Side-chain replacements in a nanobody directed at a Streptomyces acetyltransferase

The starting design was a 125-residue nanobody (VHH) modelled against a RimJ/RimL family N-acetyltransferase from Streptomyces, possibly a single domain of that protein. All structures and binding effects described here were computed, and none was measured.

Target sequence: MASGACRSLARWAFDDAGLFRLELGHRVNNPASCRVAGAAGFAVEGLQRQKLEYDGVRHDVETHARLATDPEPAEAGRPARPPAT

Starting nanobody: QVQLQESGGGLVQAGGSLRLSCAASGGTSRILATGWFRQAPGKEREFVAASLAGVDTTYYADSVRGRFTISRDNAKNTVYLEMNSLKPEDTAVYYCAAQRTLYLDMGTSDLYDFWGQGTQVTVSS

Predicted complex (target, then binder):
């Protein structure tokens, strides 16, 4: 998933669905997912030990969150803007 | 609690079409992504397609790209899978699944929080 789609989903979730907090997870040692989450404004919050199992192997999940009150992240070629209060 | 119910499965001749529906209820505003998976007898469950809530972003497995279309009717809280040019290898139980916590890997079944009970699709030669 590209960070642009992730940002657009967050905007819909906050503005249209009325959610306050969004959660995002990915397997640890996944720098592509970590970069997408960061670029979409999802701050790291923690680790969920051995939450997922694929093909008999269990994996830790790094957790991220974004709040409706967090600054909207910069789009490509644009600076970040603070959120409405 | 989010509940998902599939419908629209059945028996169809090769080359035919079916449209599956996944009706969601019970806190549907919390669903961030909806996906379709399928499982044929003796095989592992595999990803078919996924759609993000609120945006026009969709994902397809290579085996169905160009033949299957996922779409959403937000007014009905329903996600559809339109299946065209069906082949016998498309025979499977099709499952609808939803993410409340967003995961950037849409194709891994363990990353989906809620699951329907499945609908059988049988494609005869």
């Amino acid at each position: 998933m590209a960070s642009g789609a992730c940002r657009s989903l967050a905007r819909w979730a906050f503005d249209d669905a009325g959610l306050f907090r969004l959660e995002l997870g990915h397997r640890v040692n996944n720098p592509a997912s970590c970069r997408v989450a960061g670029a979409a404004g999802f701050a790291v919050e923690g680790l969920q030990r051995q939450k997922l199992e694929y093909d008999g192997v269990r994996h830790d999940v790094e957790t991220h969150a974004r709040l409706a009150t967090d600054p909207e992240p910069a789009e490509a070629g644009r600076p970040a803007r603070p959120p409405a209060t | 609690q989010v509940q998902l119910q599939e419908s629209g499965g059945g028996l169809v001749q090769a080359g035919g079409s079916l449209r599956l529906s996944c009706a969601a209820s019970g806190g549907t505003s919390r669903i961030l992504a909806t996906g379709w998976f399928r499982q044929a007898p003796g095989k592992e469950r595999e990803f078919v397609a996924a759609s993000l809530a609120g945006v026009d972003t969709t994902y397809y497995a290579d085996s169905v790209r160009g033949r299957f279309t996922i779409s959403r009717d937000n007014a009905k809280n329903t996600v559809y899978l339109e299946m065209n040019s069906l082949k016998p290898e498309d025979t499977a139980v099709y499952y609808c699944a939803a993410q409340r916590t967003l995961y950037l890997d849409m194709g891994t079944s363990d990353l989906y929080d809620f699951w329907g009970q499945g609908t059988q699709v049988t494609v005869s030669s």

Residues are numbered sequentially along each chain, not by an antibody scheme. The nanobody's CDR3 lay along a target strand, where its Leu102 made backbone hydrogen bonds with target Glu23 and Gly25. On either side, Thr101 hydrogen-bonded to target Glu23 and Tyr103 to target Lys51. Binder Leu104 reached toward the target's helical Ser33 and Val36, while binder Thr108 and Leu111 rested on target Tyr54 and Leu52, respectively. CDR1 and CDR2 covered the target's N-terminal Met1 and the nearby helix bearing Ala5, Ser8, Leu9 and Trp12.

Each design carried one or two replacements in the binder and was compared with the parent sequence, meaning the best design up to that point.

1. Replacing Thr57 with Val in CDR2 and Thr101 with Gly in CDR3 was predicted to be deleterious. Val57 kept the contact with target Ala5, but Gly101 lost the hydrogen bond to target Glu23 and the packing against target Leu24. The missing side chain at 101 was a plausible cause, although the pairing left this uncertain. The parent sequence was retained.

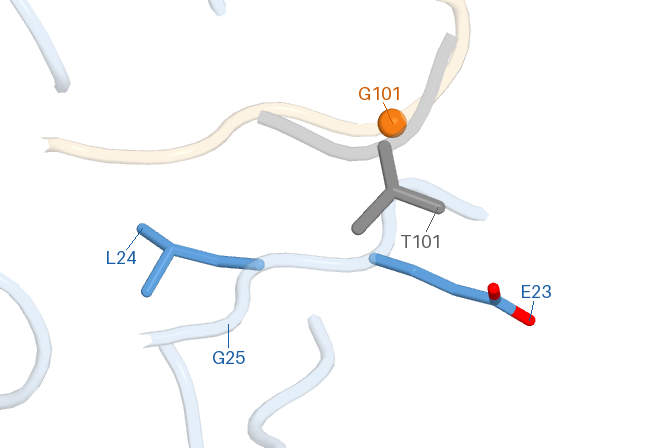
Thr101 to Gly beside target Glu23, Leu24 and Gly25, with the old side chain gray, the new one orange and target residues blue. The close-ups each come from a single predicted structure, whose polar contacts are dashed; the discussion ignores those that don't recur across predictions.

2. The design with Gly54 to Leu in CDR2 and Leu104 to Trp in CDR3 was predicted to bind far worse and was discarded. It could not be placed reliably on the target. In the parent, Gly54 had grazed target Trp12, and Leu104 had fitted among target Met1, Leu24, Ser33 and Val36. Either enlargement might have caused crowding.

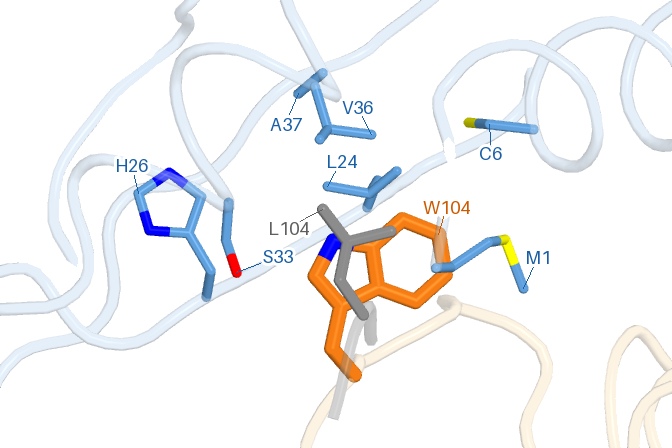
Leu104 to Trp, with target Met1, Leu24, His26, Ser33 and Val36.

3. With Leu32 to Ile in CDR1 and Leu102 to Phe in CDR3, the modelled interaction became weaker. Ile32 still touched target Leu9 and Leu22, and Phe102 kept the backbone bonds while adding target Leu9 to its neighbours. However, binder Leu52 and Thr57 lost contact with the target helix. The ring may have nudged CDR2 aside, but neither replacement was isolated, and neither was kept.

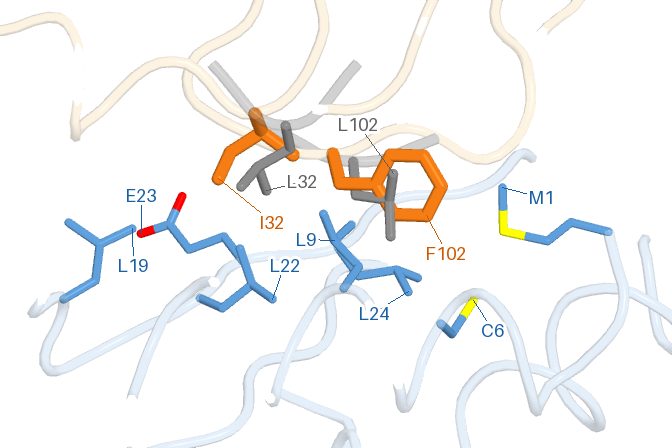
Leu102 to Phe and Leu32 to Ile, with target Met1, Leu9, Leu22 and Leu24.

4. Leu102 to Ile together with Thr108 to Asp, both in CDR3, was predicted to be neutral. Ile102 preserved the backbone bonds and the contact with target Leu24, exchanging target Met1 for Leu9 and Phe42. Asp108 gave up the contact with target Tyr54. A similar aliphatic side chain seemed tolerable at 102, although opposing effects might have cancelled. The parent sequence stood.

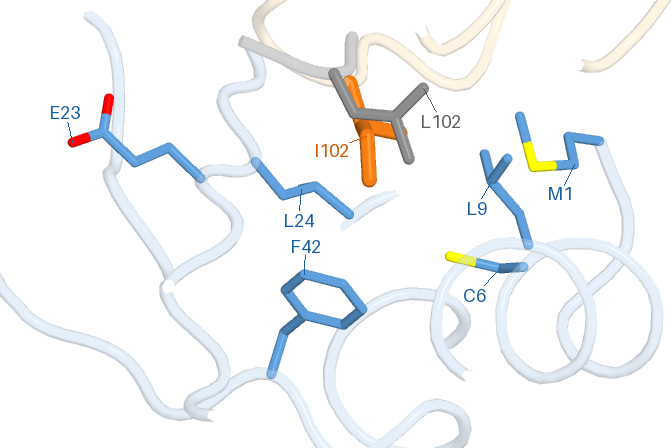
Leu102 to Ile among target Met1, Leu9, Leu24 and Phe42.

5. Leu102 to Tyr, made alone, underperformed in silico and was dropped. Leucine had nestled against target Met1 and Leu24, whereas the tyrosine design yielded no dependable binding arrangement. A rigid ring with a polar tip probably suited this hydrophobic site poorly.

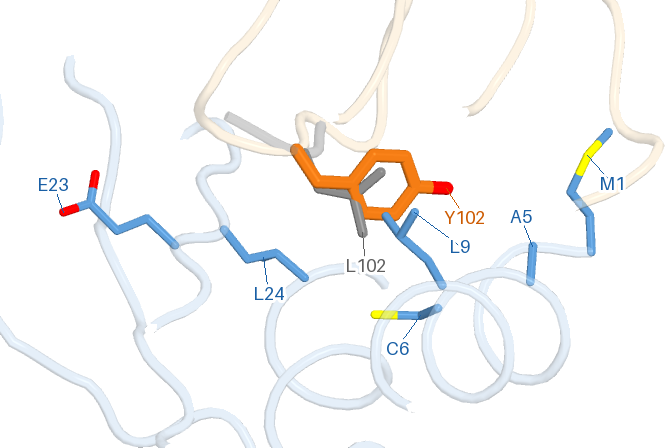
Leu102 to Tyr, with target Met1, Cys6, Leu9 and Leu24.

6. Ser29 to Phe in CDR1 was predicted to weaken binding. The serine had brushed target Trp12, Ala17 and Leu19, but the phenylalanine found no lasting partner, although binder Arg30 now touched target Ala17. The added hydrophobic surface apparently went unused, and the replacement was not adopted.

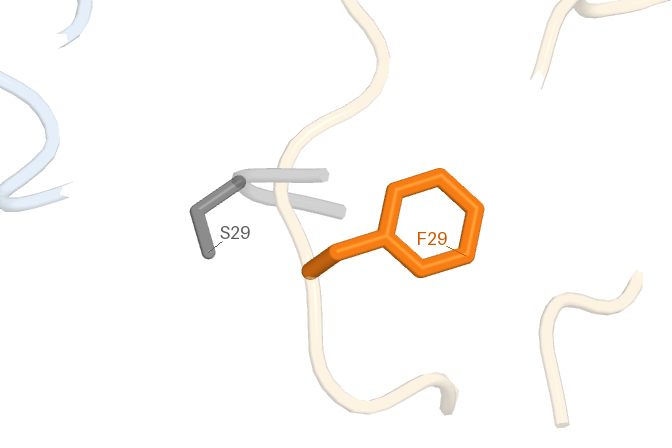
Ser29 to Phe, with the old binder overlaid on the new pose and no target residue near enough to be drawn.

7. Ala33 to Ser in CDR1, combined with Leu52 to Phe in CDR2, was predicted to be beneficial. Binder residue 33 made no persistent target contact in either form, while Phe52 lay against target Met1 and Leu9, as leucine had. Binder Val55 gained target Leu9, and binder Tyr59 and Leu104 formed hydrogen bonds to the backbones of target Met1 and Gly25, respectively; Thr57 left target Ala5. The ring may have filled the hydrophobic patch better, though an indirect effect of the new serine was possible. Both replacements entered the parent sequence.

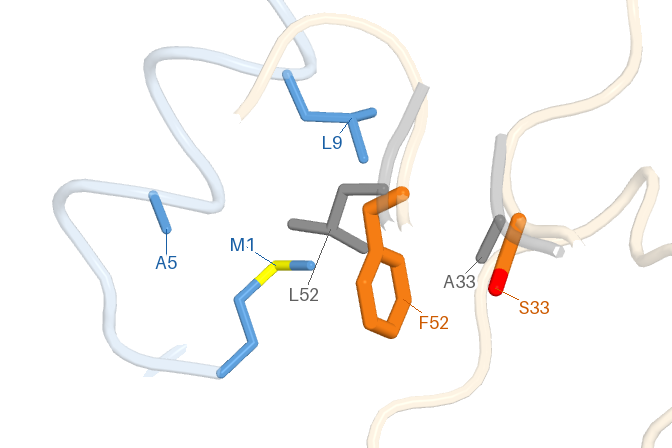
Leu52 to Phe and Ala33 to Ser, with target Met1, Ala5 and Leu9.

8. The modelled interaction grew stronger with Asp105 to Glu and Thr108 to Val in CDR3. Glu105 kept the contacts with target His26 and Arg27, including a hydrogen bond to the Arg27 backbone, and reached target Leu52. It lost aspartate's salt bridge to Arg27 and hydrogen bond to target Asn30. Val108 shifted from target Tyr54 to Leu52. Added nonpolar contact around that leucine may have outweighed the polar losses, but the credit could not be divided. Both were carried forward.

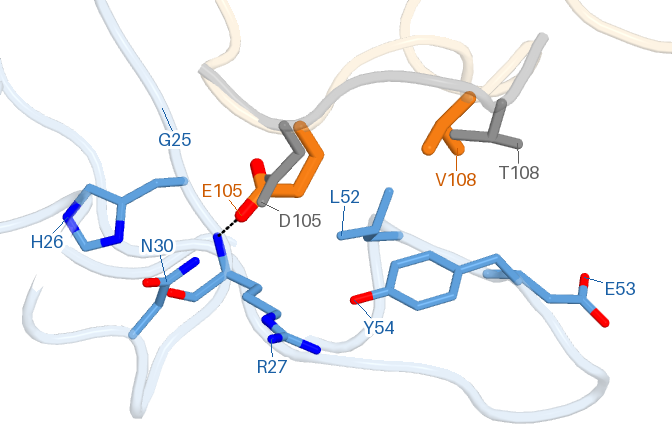
Asp105 to Glu and Thr108 to Val, with target His26, Arg27, Asn30, Leu52 and Tyr54.

9. Leu102 to Gly was predicted to be strongly deleterious and was set aside. The backbone bonds to target Glu23 and Gly25 survived, but the packing against target Met1 and Leu24 vanished, and binder Leu32 and Val55 parted from target Leu9. Strand pairing alone appeared insufficient without a side chain to fill the adjoining hydrophobic space.

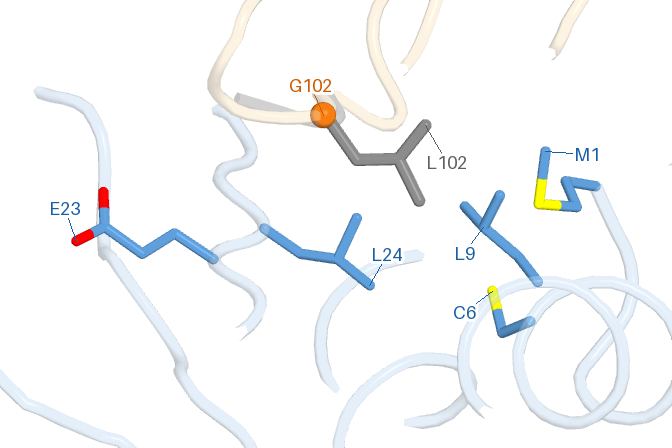
Leu102 to Gly, with target Met1, Leu9, Glu23 and Leu24.

10. Val55 to Met in CDR2 with Leu102 to Arg in CDR3 underperformed severely in silico, leaving the parent unchanged. No credible complex emerged. Placing a charge beside target Met1 and Leu24 was a likely liability, although methionine might also have fitted poorly where valine had met target Ser8 and Leu9.

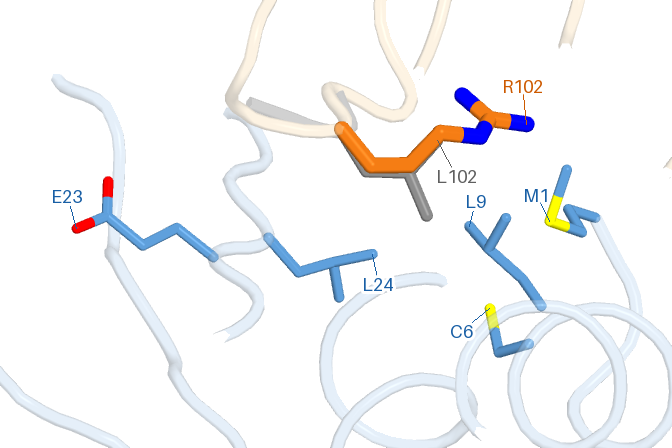
Leu102 to Arg, with target Met1, Cys6, Leu9 and Leu24.

11. Thr101 to Ser and Tyr103 to Lys, both in CDR3, gave a design predicted to bind much worse. Ser101 still touched target Glu23 but lost the hydrogen bond to it and the contact with target Leu24. Lys103 stayed over target Gly25 but left target Lys51, against which the tyrosine had rested. Lost packing and repulsion between the lysines could each have contributed. Neither replacement was kept.

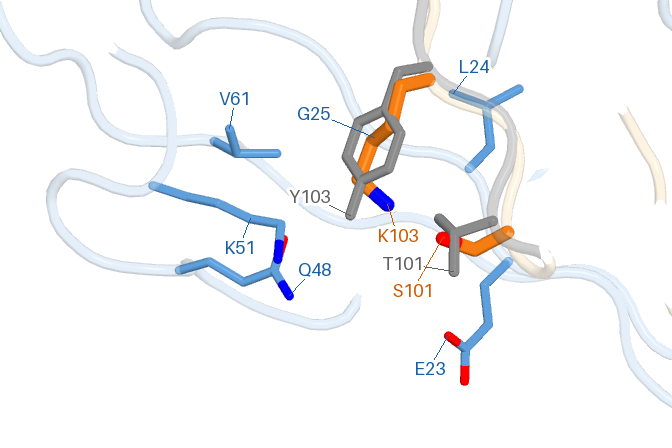
Tyr103 to Lys and Thr101 to Ser, with target Glu23, Leu24, Gly25 and Lys51.

12. Binding was predicted to weaken when Val55 in CDR2 became Leu. The leucine retained target Ser8 and Leu9 and added Ala5, but binder Tyr59 lost its hydrogen bond to the backbone of target Met1. The longer side chain may have shifted the loop slightly, so that a new contact cost an existing one. The parent kept valine.

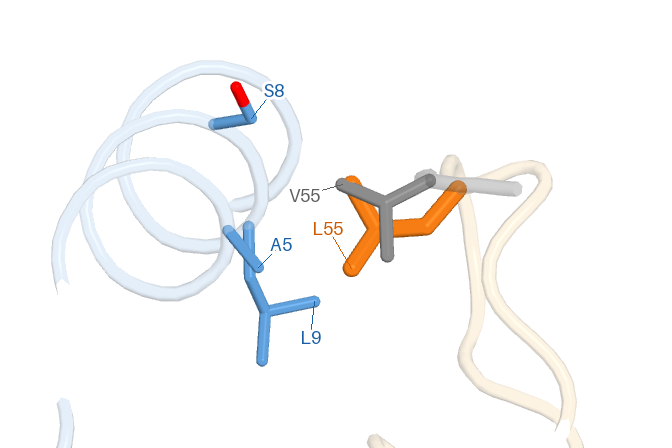
Val55 to Leu against target Ala5, Ser8 and Leu9.

13. Tyr59 to Val in CDR2 was predicted to be deleterious and was not retained. Tyrosine had hydrogen-bonded to the backbone of target Met1, whereas valine, shorter and lacking a hydroxyl, made no sustained contact. This suggested that reaching the target's N-terminus mattered.

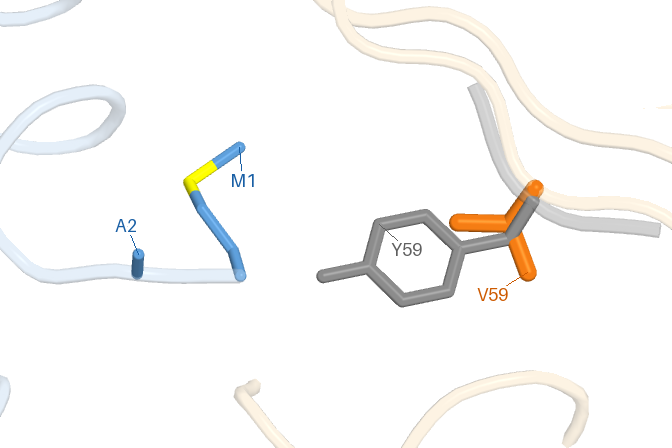
Tyr59 to Val near target Met1 and Ala2.

14. Changing Tyr103 to Glu in CDR3 made the modelled interaction far weaker. Glu103 remained over target Gly25 and formed a salt bridge with target Lys51, but lost the ring's packing against that lysine. Glycine leaves room for a broad, flat neighbour, and an ion pair apparently could not compensate for removing one. Tyrosine stayed in the parent.

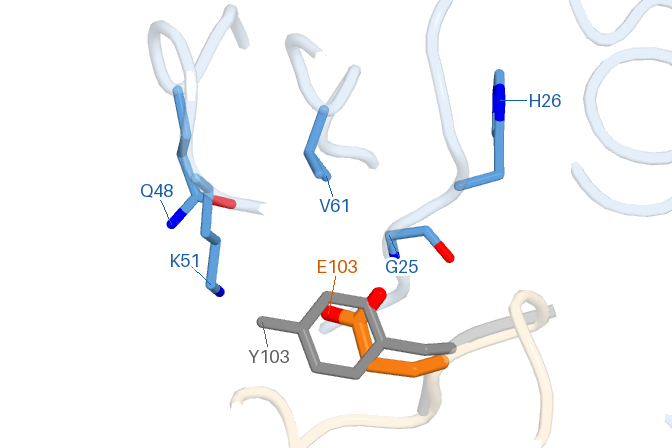
Tyr103 to Glu, with target Gly25, Gln48, Lys51 and Val61.

15. Val108 to Lys with Asp110 to Trp, both in CDR3, was predicted to be highly deleterious. Trp110 removed a negative charge from beside target Glu53 and lay against target Leu52 and Tyr54, but Lys108 lost valine's hold on that leucine. Farther away, binder Thr101 and Leu104 lost their hydrogen bonds to target Glu23 and Gly25. The pair may have disturbed the seating of the whole loop, and it was rejected.

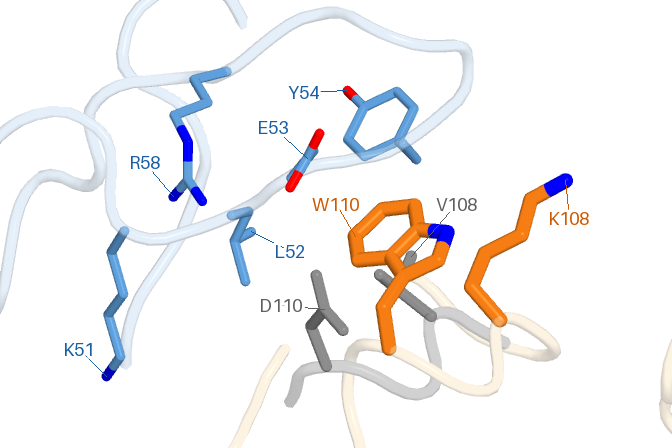
Asp110 to Trp and Val108 to Lys, with target Leu52, Glu53, Tyr54 and Arg58.

16. A design carrying Val55 to Ser and Tyr59 to Gly in CDR2 was predicted to bind far worse and went no further. Ser55 only skimmed target Ala5 and Ser8, Gly59 lost the bond to target Met1, and binder Phe52 separated from target Leu9. Shrinking both side chains probably loosened the loop's grip on the helix.

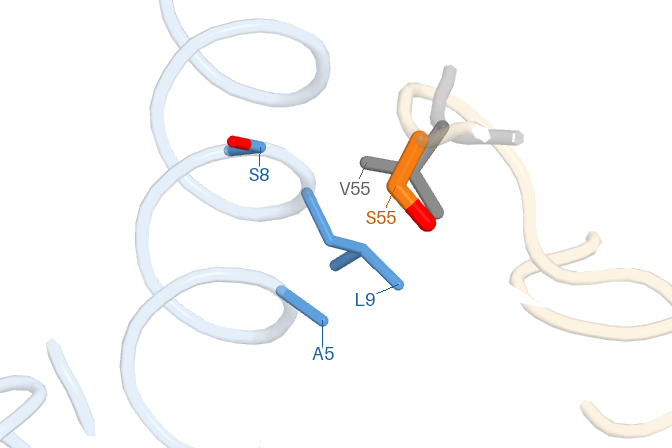
Val55 to Ser beside target Ala5, Ser8 and Leu9.

17. Thr101 to Val in CDR3 left predicted binding essentially unchanged. Valine, which closely matches threonine in shape, kept the packing against target Glu23 and Leu24 without the hydrogen bond. A branched side chain therefore seemed more important here than a hydroxyl. The parent retained threonine.

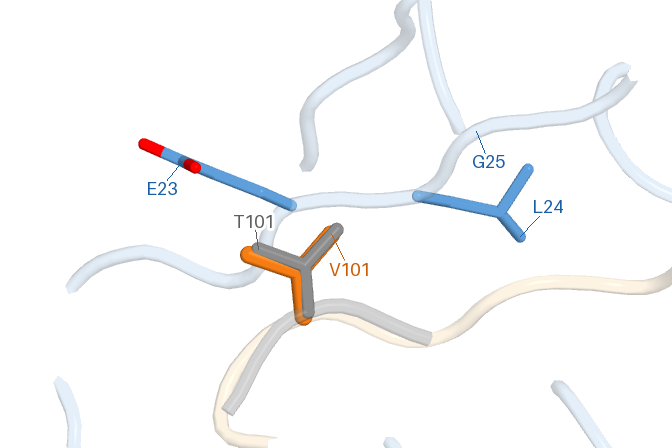
Thr101 to Val beside target Glu23, Leu24 and Gly25.

18. Leu111 to Ser in CDR3 outperformed the parent sequence in silico. Serine made only glancing contact with target Leu52, on which the leucine had rested. Binder Tyr103, however, now reached that residue and hydrogen-bonded to target Gln48, while binder Leu102 shifted from target Met1 to Leu9. Removing bulk may have allowed the loop to settle more favourably. This design became the parent sequence.

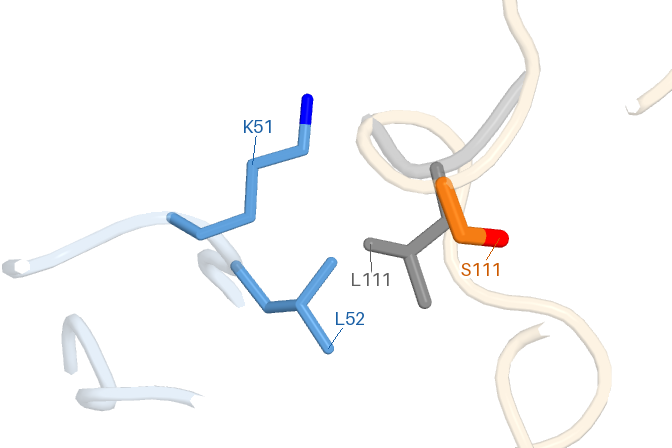
Leu111 to Ser near target Lys51 and Leu52.

19. Leu102 to Tyr combined with Asp110 to Tyr in CDR3 was predicted to be strongly deleterious, and the parent was retained. The bound arrangement was too uncertain to interpret. Tyrosine at 102 had already underperformed alone. In the current parent, Asp110 touched target Leu52, hydrogen-bonded to the backbone of target Glu53 and formed a salt bridge with target Arg58, so removing it may have added to the penalty.

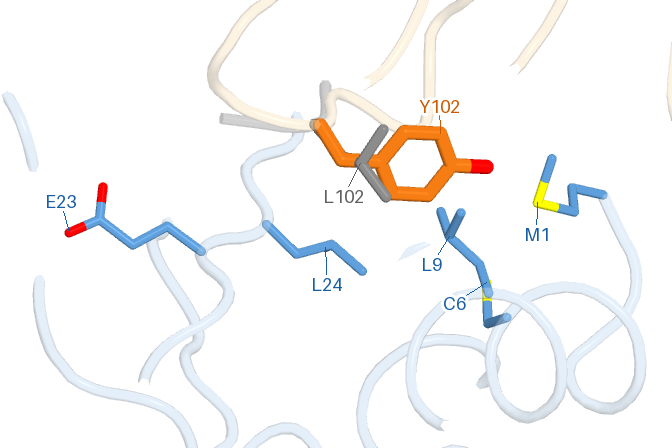
Leu102 to Tyr, with target Met1, Leu9, Glu23 and Leu24.

The best design overall was design 18, which carried Ala33 to Ser, Leu52 to Phe, Asp105 to Glu, Thr108 to Val and Leu111 to Ser. It was predicted to bind far better than the starting nanobody, and its interface was modelled with confidence.

Final nanobody: QVQLQESGGGLVQAGGSLRLSCAASGGTSRILSTGWFRQAPGKEREFVAASFAGVDTTYYADSVRGRFTISRDNAKNTVYLEMNSLKPEDTAVYYCAAQRTLYLEMGVSDSYDFWGQGTQVTVSS

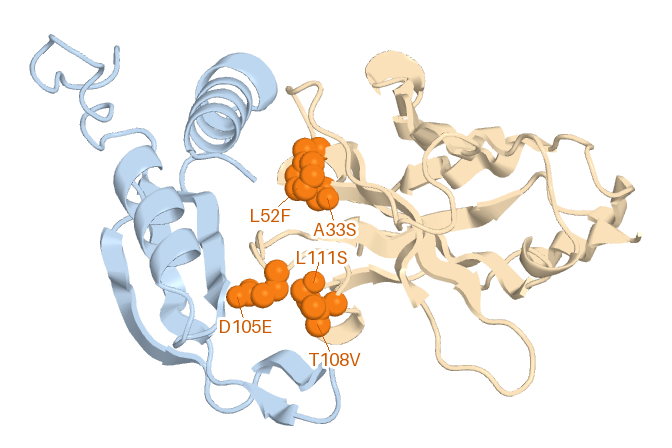
The final complex, with the target pale blue, the binder pale orange and side chains that differ from the start as orange spheres.

The predictions favoured a CDR3 paired with the target strand at Glu23 and Gly25 and supported by well-fitted side chains. Binder position 102 called for a medium aliphatic residue against target Leu9 and Leu24: leucine served and isoleucine appeared tolerable, while designs with glycine, arginine or an aromatic ring fared worse. Position 103 favoured tyrosine over target Gly25 and Lys51, even above a complementary charge. Position 101 accepted threonine or valine, and leucine at 104 covered target Leu24, Ser33 and Val36. Around target Leu52, the preferred combination was Glu105, Val108 and a small Ser111, with Asp110 bridging to target Arg58.

At the target's N-terminus and helix, the models favoured hydrophobic cover of Leu9 by binder Leu32, Phe52 (tested only together with Ser33) and a compact Val55, with Tyr59 reaching the backbone of target Met1. They argued against stripping these side chains, introducing charge at hydrophobic contacts, or adding bulk at binder positions 29 and 55. A new contact was no assurance of better predicted binding, particularly when it came at the expense of neighbouring ones.